# Minibinder mutants against RlpA

The target is the probable endolytic peptidoglycan transglycosylase RlpA from Candidatus Nomurabacteria.

Target sequence: MLKPSGLKKGVGYVGELTKAKLNKILDGLLGNKKLKTTQTLNGKASYYASSLQNNRTASGERYDGQKYTAAHKTLPFGTKVRVVNTNNNRSVVLKINDRGPFVKNRLIDISRIAARDIGLLSAGVANVKVYVLK

Starting binder: QNRYARFSPRLQRIIRADRENPNGTMRANRGVWELPSSELEEIRRELEREPEDLLDEFLKHLRDLIRDILRRRRQ

Predicted structure:
Amino acid sequence: MLKPSGLKKGVGYVGELTKAKLNKILDGLLGNKKLKTTQTLNGKASYYASSLQNNRTASGERYDGQKYTAAHKTLPFGTKVRVVNTNNNRSVVLKINDRGPFVKNRLIDISRIAARDIGLLSAGVANVKVYVLK
Amino acid sequence: QNRYARFSPRLQRIIRADRENPNGTMRANRGVWELPSSELEEIRRELEREPEDLLDEFLKHLRDLIRDILRRRRQ
């Protein structure tokens, strides 16, 4: 039974294992609710190809598709963002550790696990709202 | 039609690798960290000779990344 209200208690439609994993990461990233939204961005999101696993990001950290990270053209490395897939209202909190995407009309690239959690894998690209957290 | 044709073959390959991911995932960092400093200096000088308004966002990023890598290597 697909029940939006029940799935919205955390990160939308993700399963129990994925939800528990995401909640654990959200707890670590949000630091007991001290983060506040400082900026809101709208645009399209895509996700890293698996072939990029272990390649260095612009920050020097290695990309890991199992970590909650993202690329953005200008946000400082270490910045936390909440990315909401506007089609299904699923969201995830990510750390910026890379630059790009440098493709026309793309706002943010997210890790594969983040894309799975917000239902982006099948579509490849989705409209998102990005909340920059301080 | 190739607006990057003026650049060295090495720089053109780096630019082309960014385009191999149709989902927009960045690939330009791939291998740049592994290039020797002499090659990075050549690419940096090539990019720095360009007027700022002829560098797109990716090229500006690549220039800034190369500057950062070279700076870290001198420490």
């Amino acid at each position: 039974m697909l029940k939006p209200s029940g799935l919205k208690k955390g990160v939308g439609y993700v399963g129990e294992l994925t939800k528990a994993k995401l909640n654990k990461i959200l707890d670590g990233l949000l630091g007991n609710k001290k983060l506040k939204t400082t900026q809101t961005l709208n645009g399209k999101a895509s996700y890293y190809a698996s072939s990029l696993q272990n390649n260095r990001t612009a920050s020097g950290e290695r990309y890991d598709g199992q970590k909650y990270t993202a690329a953005h053209k200008t946000l400082p490395f270490g910045t936390k963002v909440r990315v909401v897939n506007t089609n299904n209202n699923r969201s995830v909190v990510l750390k910026i550790n890379d630059r790009g995407p440098f493709v026309k009309n793309r706002l943010i690239d997210i890790s594969r696990i983040a894309a799975r959690d917000i239902g982006l894998l099948s579509a490849g690209v989705a409209n998102v709202k990005v909340y920059v957290l301080k | 039609q190739n607006r990057y044709a003026r650049f060295s073959p090495r720089l053109q390959r780096i630019i082309r690798a960014d385009r191999e991911n149709p989902n927009g995932t960045m690939r330009a960092n791939r291998g740049v960290w592994e290039l020797p400093s002499s090659e990075l200096e050549e690419i940096r000088r090539e990019l720095e000779r360009e007027p700022e308004d002829l560098l797109d966002e990716f090229l500006k990023h690549l220039r800034d990344l190369i500057r950062d890598i070279l700076r870290r290597r001198r420490q």

All structures and binding outcomes here were predicted computationally, and none was measured.

## 1. F58W + L65I

The affinity of F58W + L65I was estimated to be far lower than that of the incumbent (the best design so far, here the starting binder). In the binder's fourth helix, F58 had packed against target F102 and L65 against target A58. The mutant could not be placed reliably on the target. Both swaps stayed hydrophobic, so shape may have mattered: tryptophan is bulkier, and isoleucine branches close to the backbone.

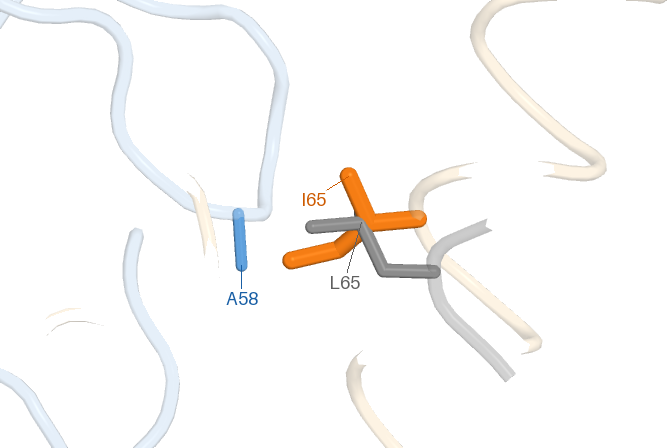
L65I by target A58, with the old side chain gray, the new one orange and target residues blue. Throughout, dashed lines are the polar contacts of just the one model drawn; the text counts only contacts that most of the models share.

## 2. F58L + L65R

For F58L + L65R, the predicted verdict was strongly destabilizing for binding. No dependable binding mode emerged. Leucine removed the ring that had met target F102, while arginine brought a long, charged chain to the small, nonpolar target A58. Either could have spoiled the packing.

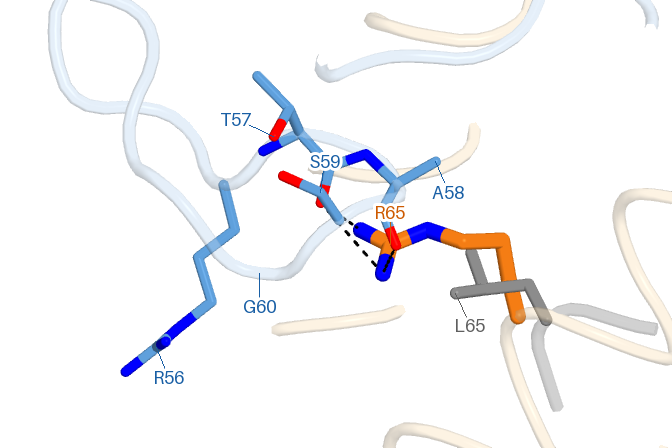
L65R with target residues R56 through G60.

## 3. E57A + L65A

Between the incumbent and E57A + L65A, the incumbent was the better predicted binder by far. Binder E57, also in the fourth helix, had lain against target K73 and F102. Alanines shortened both it and L65, plausibly leaving too little surface to hold the helix against the target, though the mutant's placement was too uncertain to check.

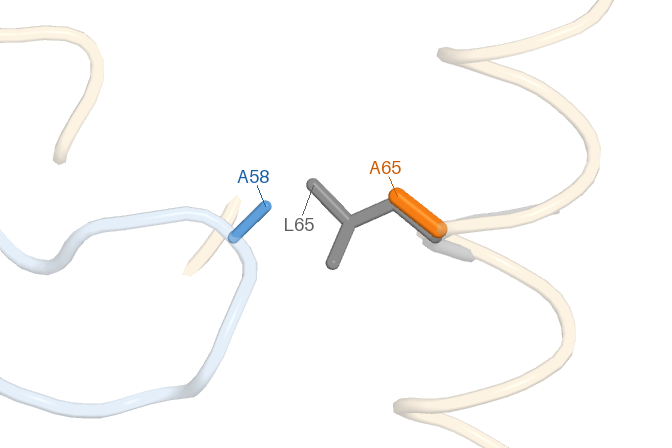
L65A by target A58, with the mutant laid onto the incumbent's pose.

## 4. P22Q + G24N

In the predictions, P22Q + G24N seemed to bind less strongly than the incumbent. Binder P22, in a loop, had only grazed target R106, whereas Q22 packed on target V103 and hydrogen-bonded to R106 through its own backbone. G24, in the second helix, had brushed several target residues, including F102 and D109, while N24 rested on target A49.

Binder T25 also gained packing on target D109, but binder N29 lost its hydrogen bond to target D98. The new contacts did not pay off, perhaps because proline and glycine had helped shape this stretch of backbone.

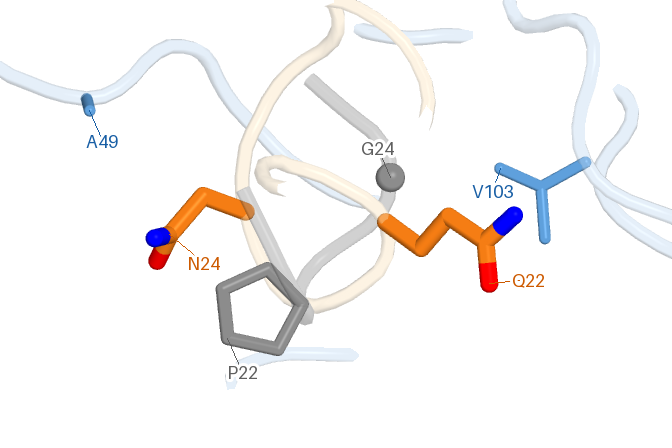
G24N and P22Q with target A49 and V103, with the old binder laid onto the new pose.

## 5. E57R + R72A

The binder with E57R + R72A was predicted to underperform the incumbent badly, and its position on the target was unresolved. Reversing the charge at binder position 57 may have repelled target K73. Binder R72, late in the fourth helix, had only skimmed target S59, but its loss could also have contributed.

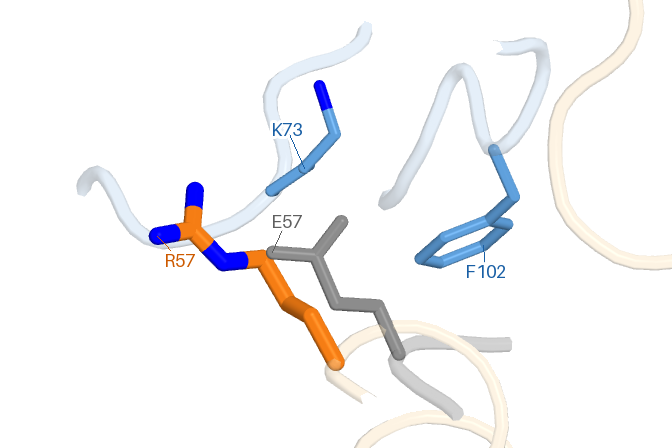
E57R with target K73 and F102.

## 6. G24M + N29E

The estimated affinity of G24M + N29E fell far below the incumbent's. In the binder's second helix, N29 had packed on target T57 and A58 and hydrogen-bonded to target D98. Glutamate there could have set one acid against another, while methionine may have crowded the space around binder G24. No trustworthy complex was available to test either idea.

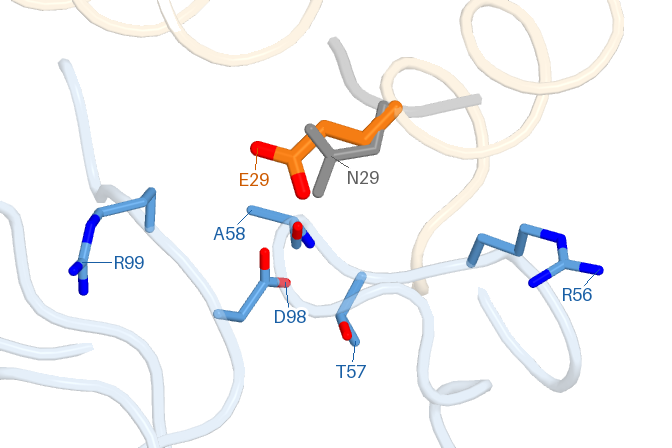
N29E with target R56, T57, A58, D98 and R99, with the mutant laid onto the incumbent's pose.

## 7. W33V + E57Q

W33V + E57Q was computed to be destabilizing for binding. Binder W33, in the second helix, had covered target R56 and G60 and hydrogen-bonded to the backbone of target T57. Valine, small and without a side-chain donor, kept only R56. The uncharged Q57 retained target F102 but lost K73.

The binder also shifted. Its N23 gained a hydrogen bond to the backbone of target A49 and packing on target L52, and its T25 traded target Y48 for G100. These gains apparently did not cover the losses.

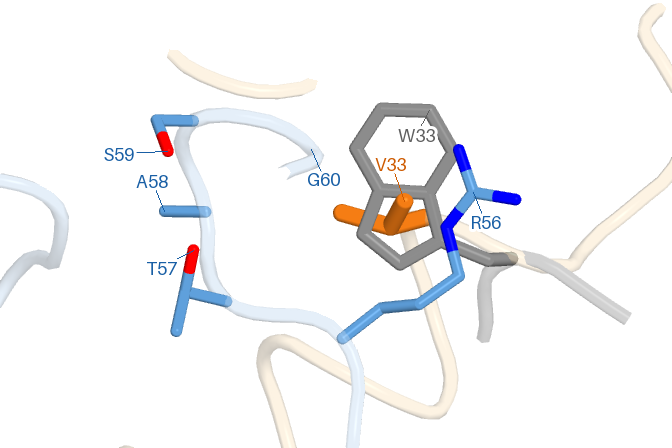
W33V with target residues R56 through G60.

## 8. F58R + H61P

Of the incumbent and F58R + H61P, the predictions favored the incumbent by a wide margin. Binder H61 had packed against target R99 and F102 alongside binder F58. Both rings were now gone, and the mutant found no convincing placement. Proline lacks the backbone NH that a helix needs, so the fourth helix itself may have suffered.

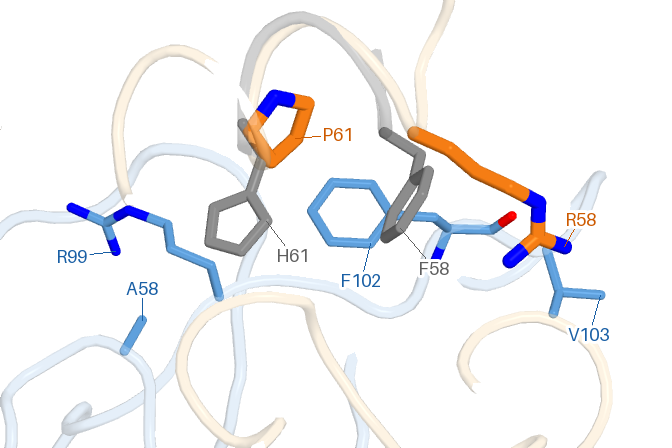
H61P and F58R with target A58, R99, F102 and V103, with the mutant laid onto the incumbent's pose.

## 9. F58L + R72I

F58L + R72I appeared in the modelling to bind less strongly than the incumbent. Its binding mode was uncertain, though the drop was smaller than with F58L + L65R. Losing the ring against target F102 was the shared suspect. The difference hinted that the binder tolerated isoleucine at 72, near target S59, better than arginine at 65.

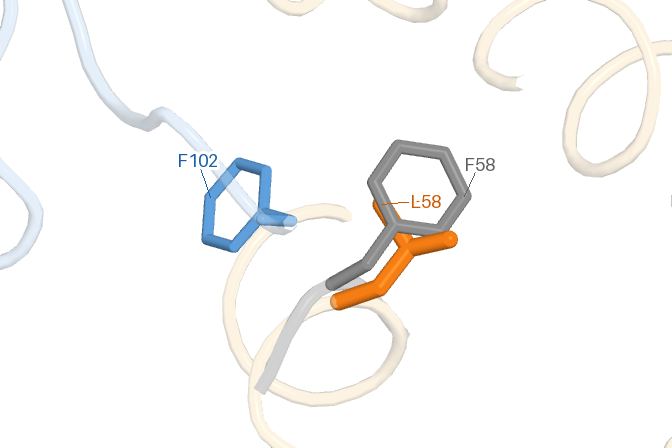
F58L with target F102.

## 10. W33M + F58I

The binder with W33M + F58I was expected to trail the incumbent by a long way. Aliphatic chains replaced the rings that had met target R56, G60 and F102, and no clear docking arrangement remained. Hydrophobicity alone was probably no substitute for those flat surfaces or for tryptophan's hydrogen bond.

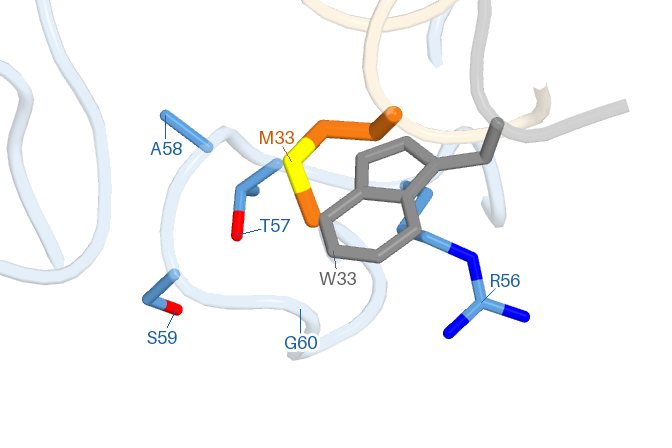
W33M with target residues R56 through G60.

## 11. W33Y + H61F

Affinity for W33Y + H61F was estimated to be much lower than the incumbent's. Although both binder positions stayed aromatic, the mutant could not be positioned with confidence. Tyrosine's donor may have been misplaced for the backbone of target T57, or phenylalanine may have suited target R99 and F102 less well than the smaller, polar histidine.

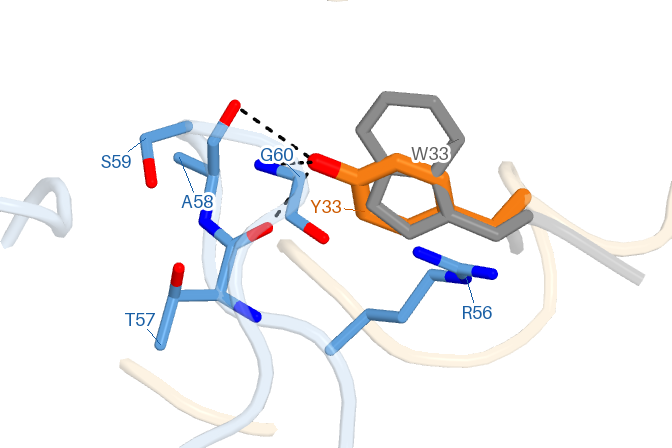
W33Y with target residues R56 through G60.

## 12. L54E + D68S

The computed verdict on L54E + D68S was stabilizing for binding, and it became the incumbent. Neither binder position, 54 in a loop or 68 in the fourth helix, held a lasting target contact before or after. The contacts therefore did not explain the gain, and neither swap could be credited alone.

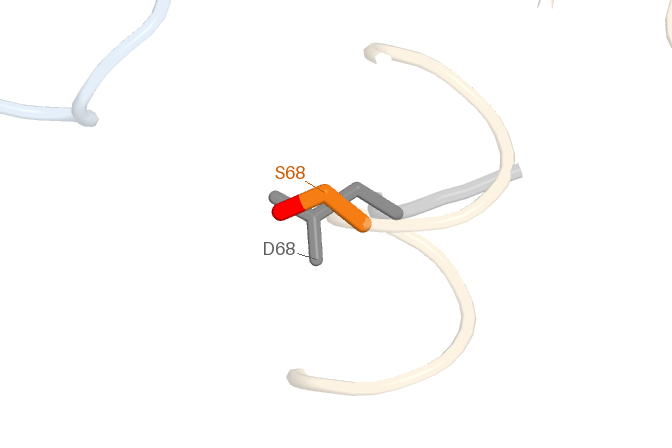
D68S, with no target residue close enough to be drawn.

## 13. A17I + D18Q

Between the incumbent and A17I + D18Q, the mutant was by far the better predicted binder, so both swaps were carried forward. Neither position, both in the binder's first helix, had engaged the target steadily. I17 still did not, but Q18 hydrogen-bonded to the backbone of target F102. Glutamine reaches farther than aspartate and can donate a hydrogen bond, which may have helped, although it was never tested alone.

The pose moved as well. Binder N23 gained a hydrogen bond to the backbone of target A49 and packing on target L52, and binder T25 settled against F102. Binder N29 lost its bond to target D98, and binder R30 left target N55.

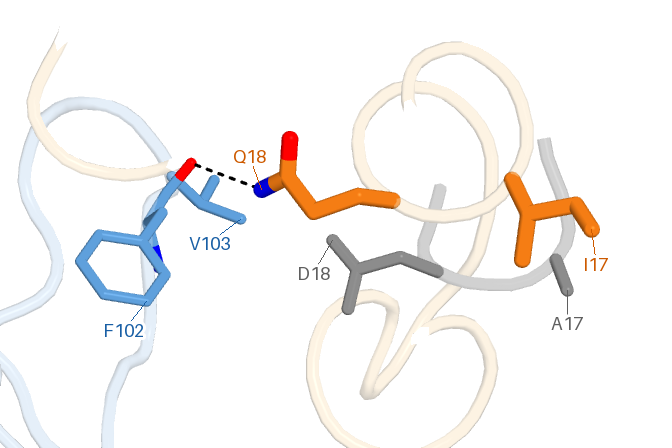
D18Q and A17I with target F102 and V103.

## 14. T25M + H61I

T25M + H61I looked far weaker than the incumbent in predicted binding. Yet both side chains reached more of the target: M25 added R99 to T25's contact with F102, and I61 added K73 to H61's contacts with R99 and F102.

The binder shifted, losing the hydrogen bonds from its Q18 and N23 to the target backbone at F102 and A49, plus N23's packing on target L52. Instead, binder Q18 and P22 packed on target F102 and V103 respectively, and binder G24's backbone bonded to target D109. The extra hydrophobic bulk may have displaced better-fitting polar contacts.

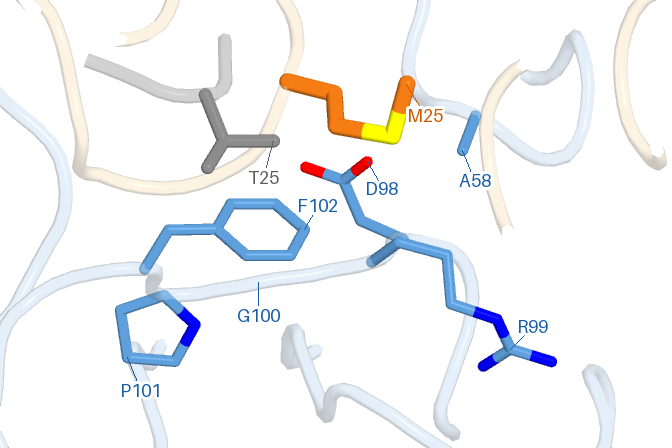
T25M with target A58 and D98 through F102.

## 15. M26F + L65W

The binder with M26F + L65W was predicted to fall far short of the incumbent, with no credible bound arrangement. Binder M26, in the second helix, had started against target R99 and F102 but by now nestled among target Y48, L52, N55, R56, T57 and Y63. A rigid ring may not have fitted where flexible methionine did, and tryptophan may have been too large against target A58.

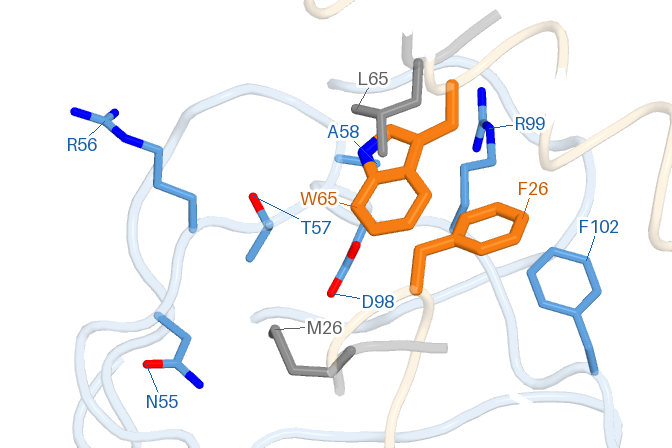
M26F and L65W with target N55 through A58, D98, R99 and F102.

## 16. E57D

The affinity of E57D was estimated to be higher than the incumbent's, and the swap was kept. The shorter aspartate still packed on target F102 but no longer on K73, and binder M26 lost its contact with target R56. Those losses did not explain the gain. Since alanine, arginine and glutamine here had all fared worse, a negative charge may have been useful, but each of those came with a second swap.

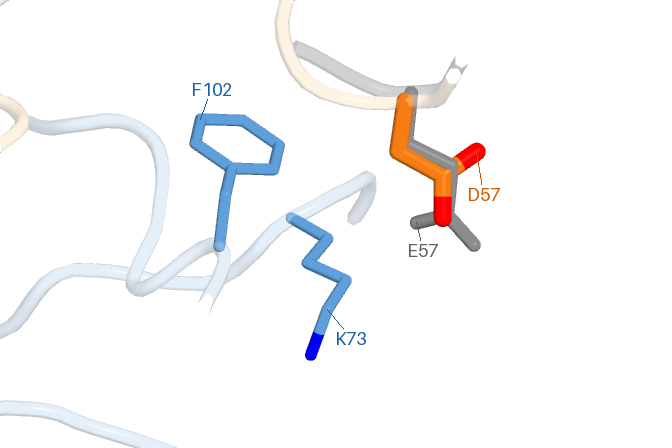
E57D with target K73 and F102.

## The final design and what the target wants

The best design carried A17I + D18Q + L54E + E57D + D68S. It had a confidently modelled interface and was predicted to bind far better than the starting binder.

Final binder: QNRYARFSPRLQRIIRIQRENPNGTMRANRGVWELPSSELEEIRRELEREPEDELDDFLKHLRDLIRSILRRRRQ

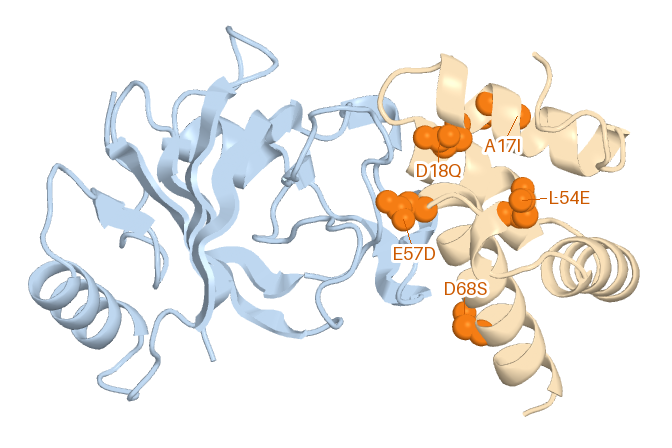
The whole final complex, with the target pale blue, the binder pale orange and the side chains that differ from the start as orange spheres.

The predictions favored surrounding target F102 with binder T25, a short acid at 57, phenylalanine at 58 and histidine at 61, which also met target R99. Methionine at binder position 26 suited the patch around target Y48, L52 and Y63, with binder R27 also packing on L52. Tryptophan at 33 covered target R56 and G60, and leucine at 65 met target A58.

The favored design also had polar side chains bonding to the target backbone: binder Q18 to F102, N23 to Y47 and A49, and R72 to S59.

The predictions argued against replacing binder W33, F58, H61 or L65, even with similar residues, and against adding bulk at 24 to 26 or a positive charge at 57. All of those swaps came in pairs, so individual blame remained uncertain. Extra contacts alone did not ensure better predicted binding, and the largest gain came from positions that had started outside the interface.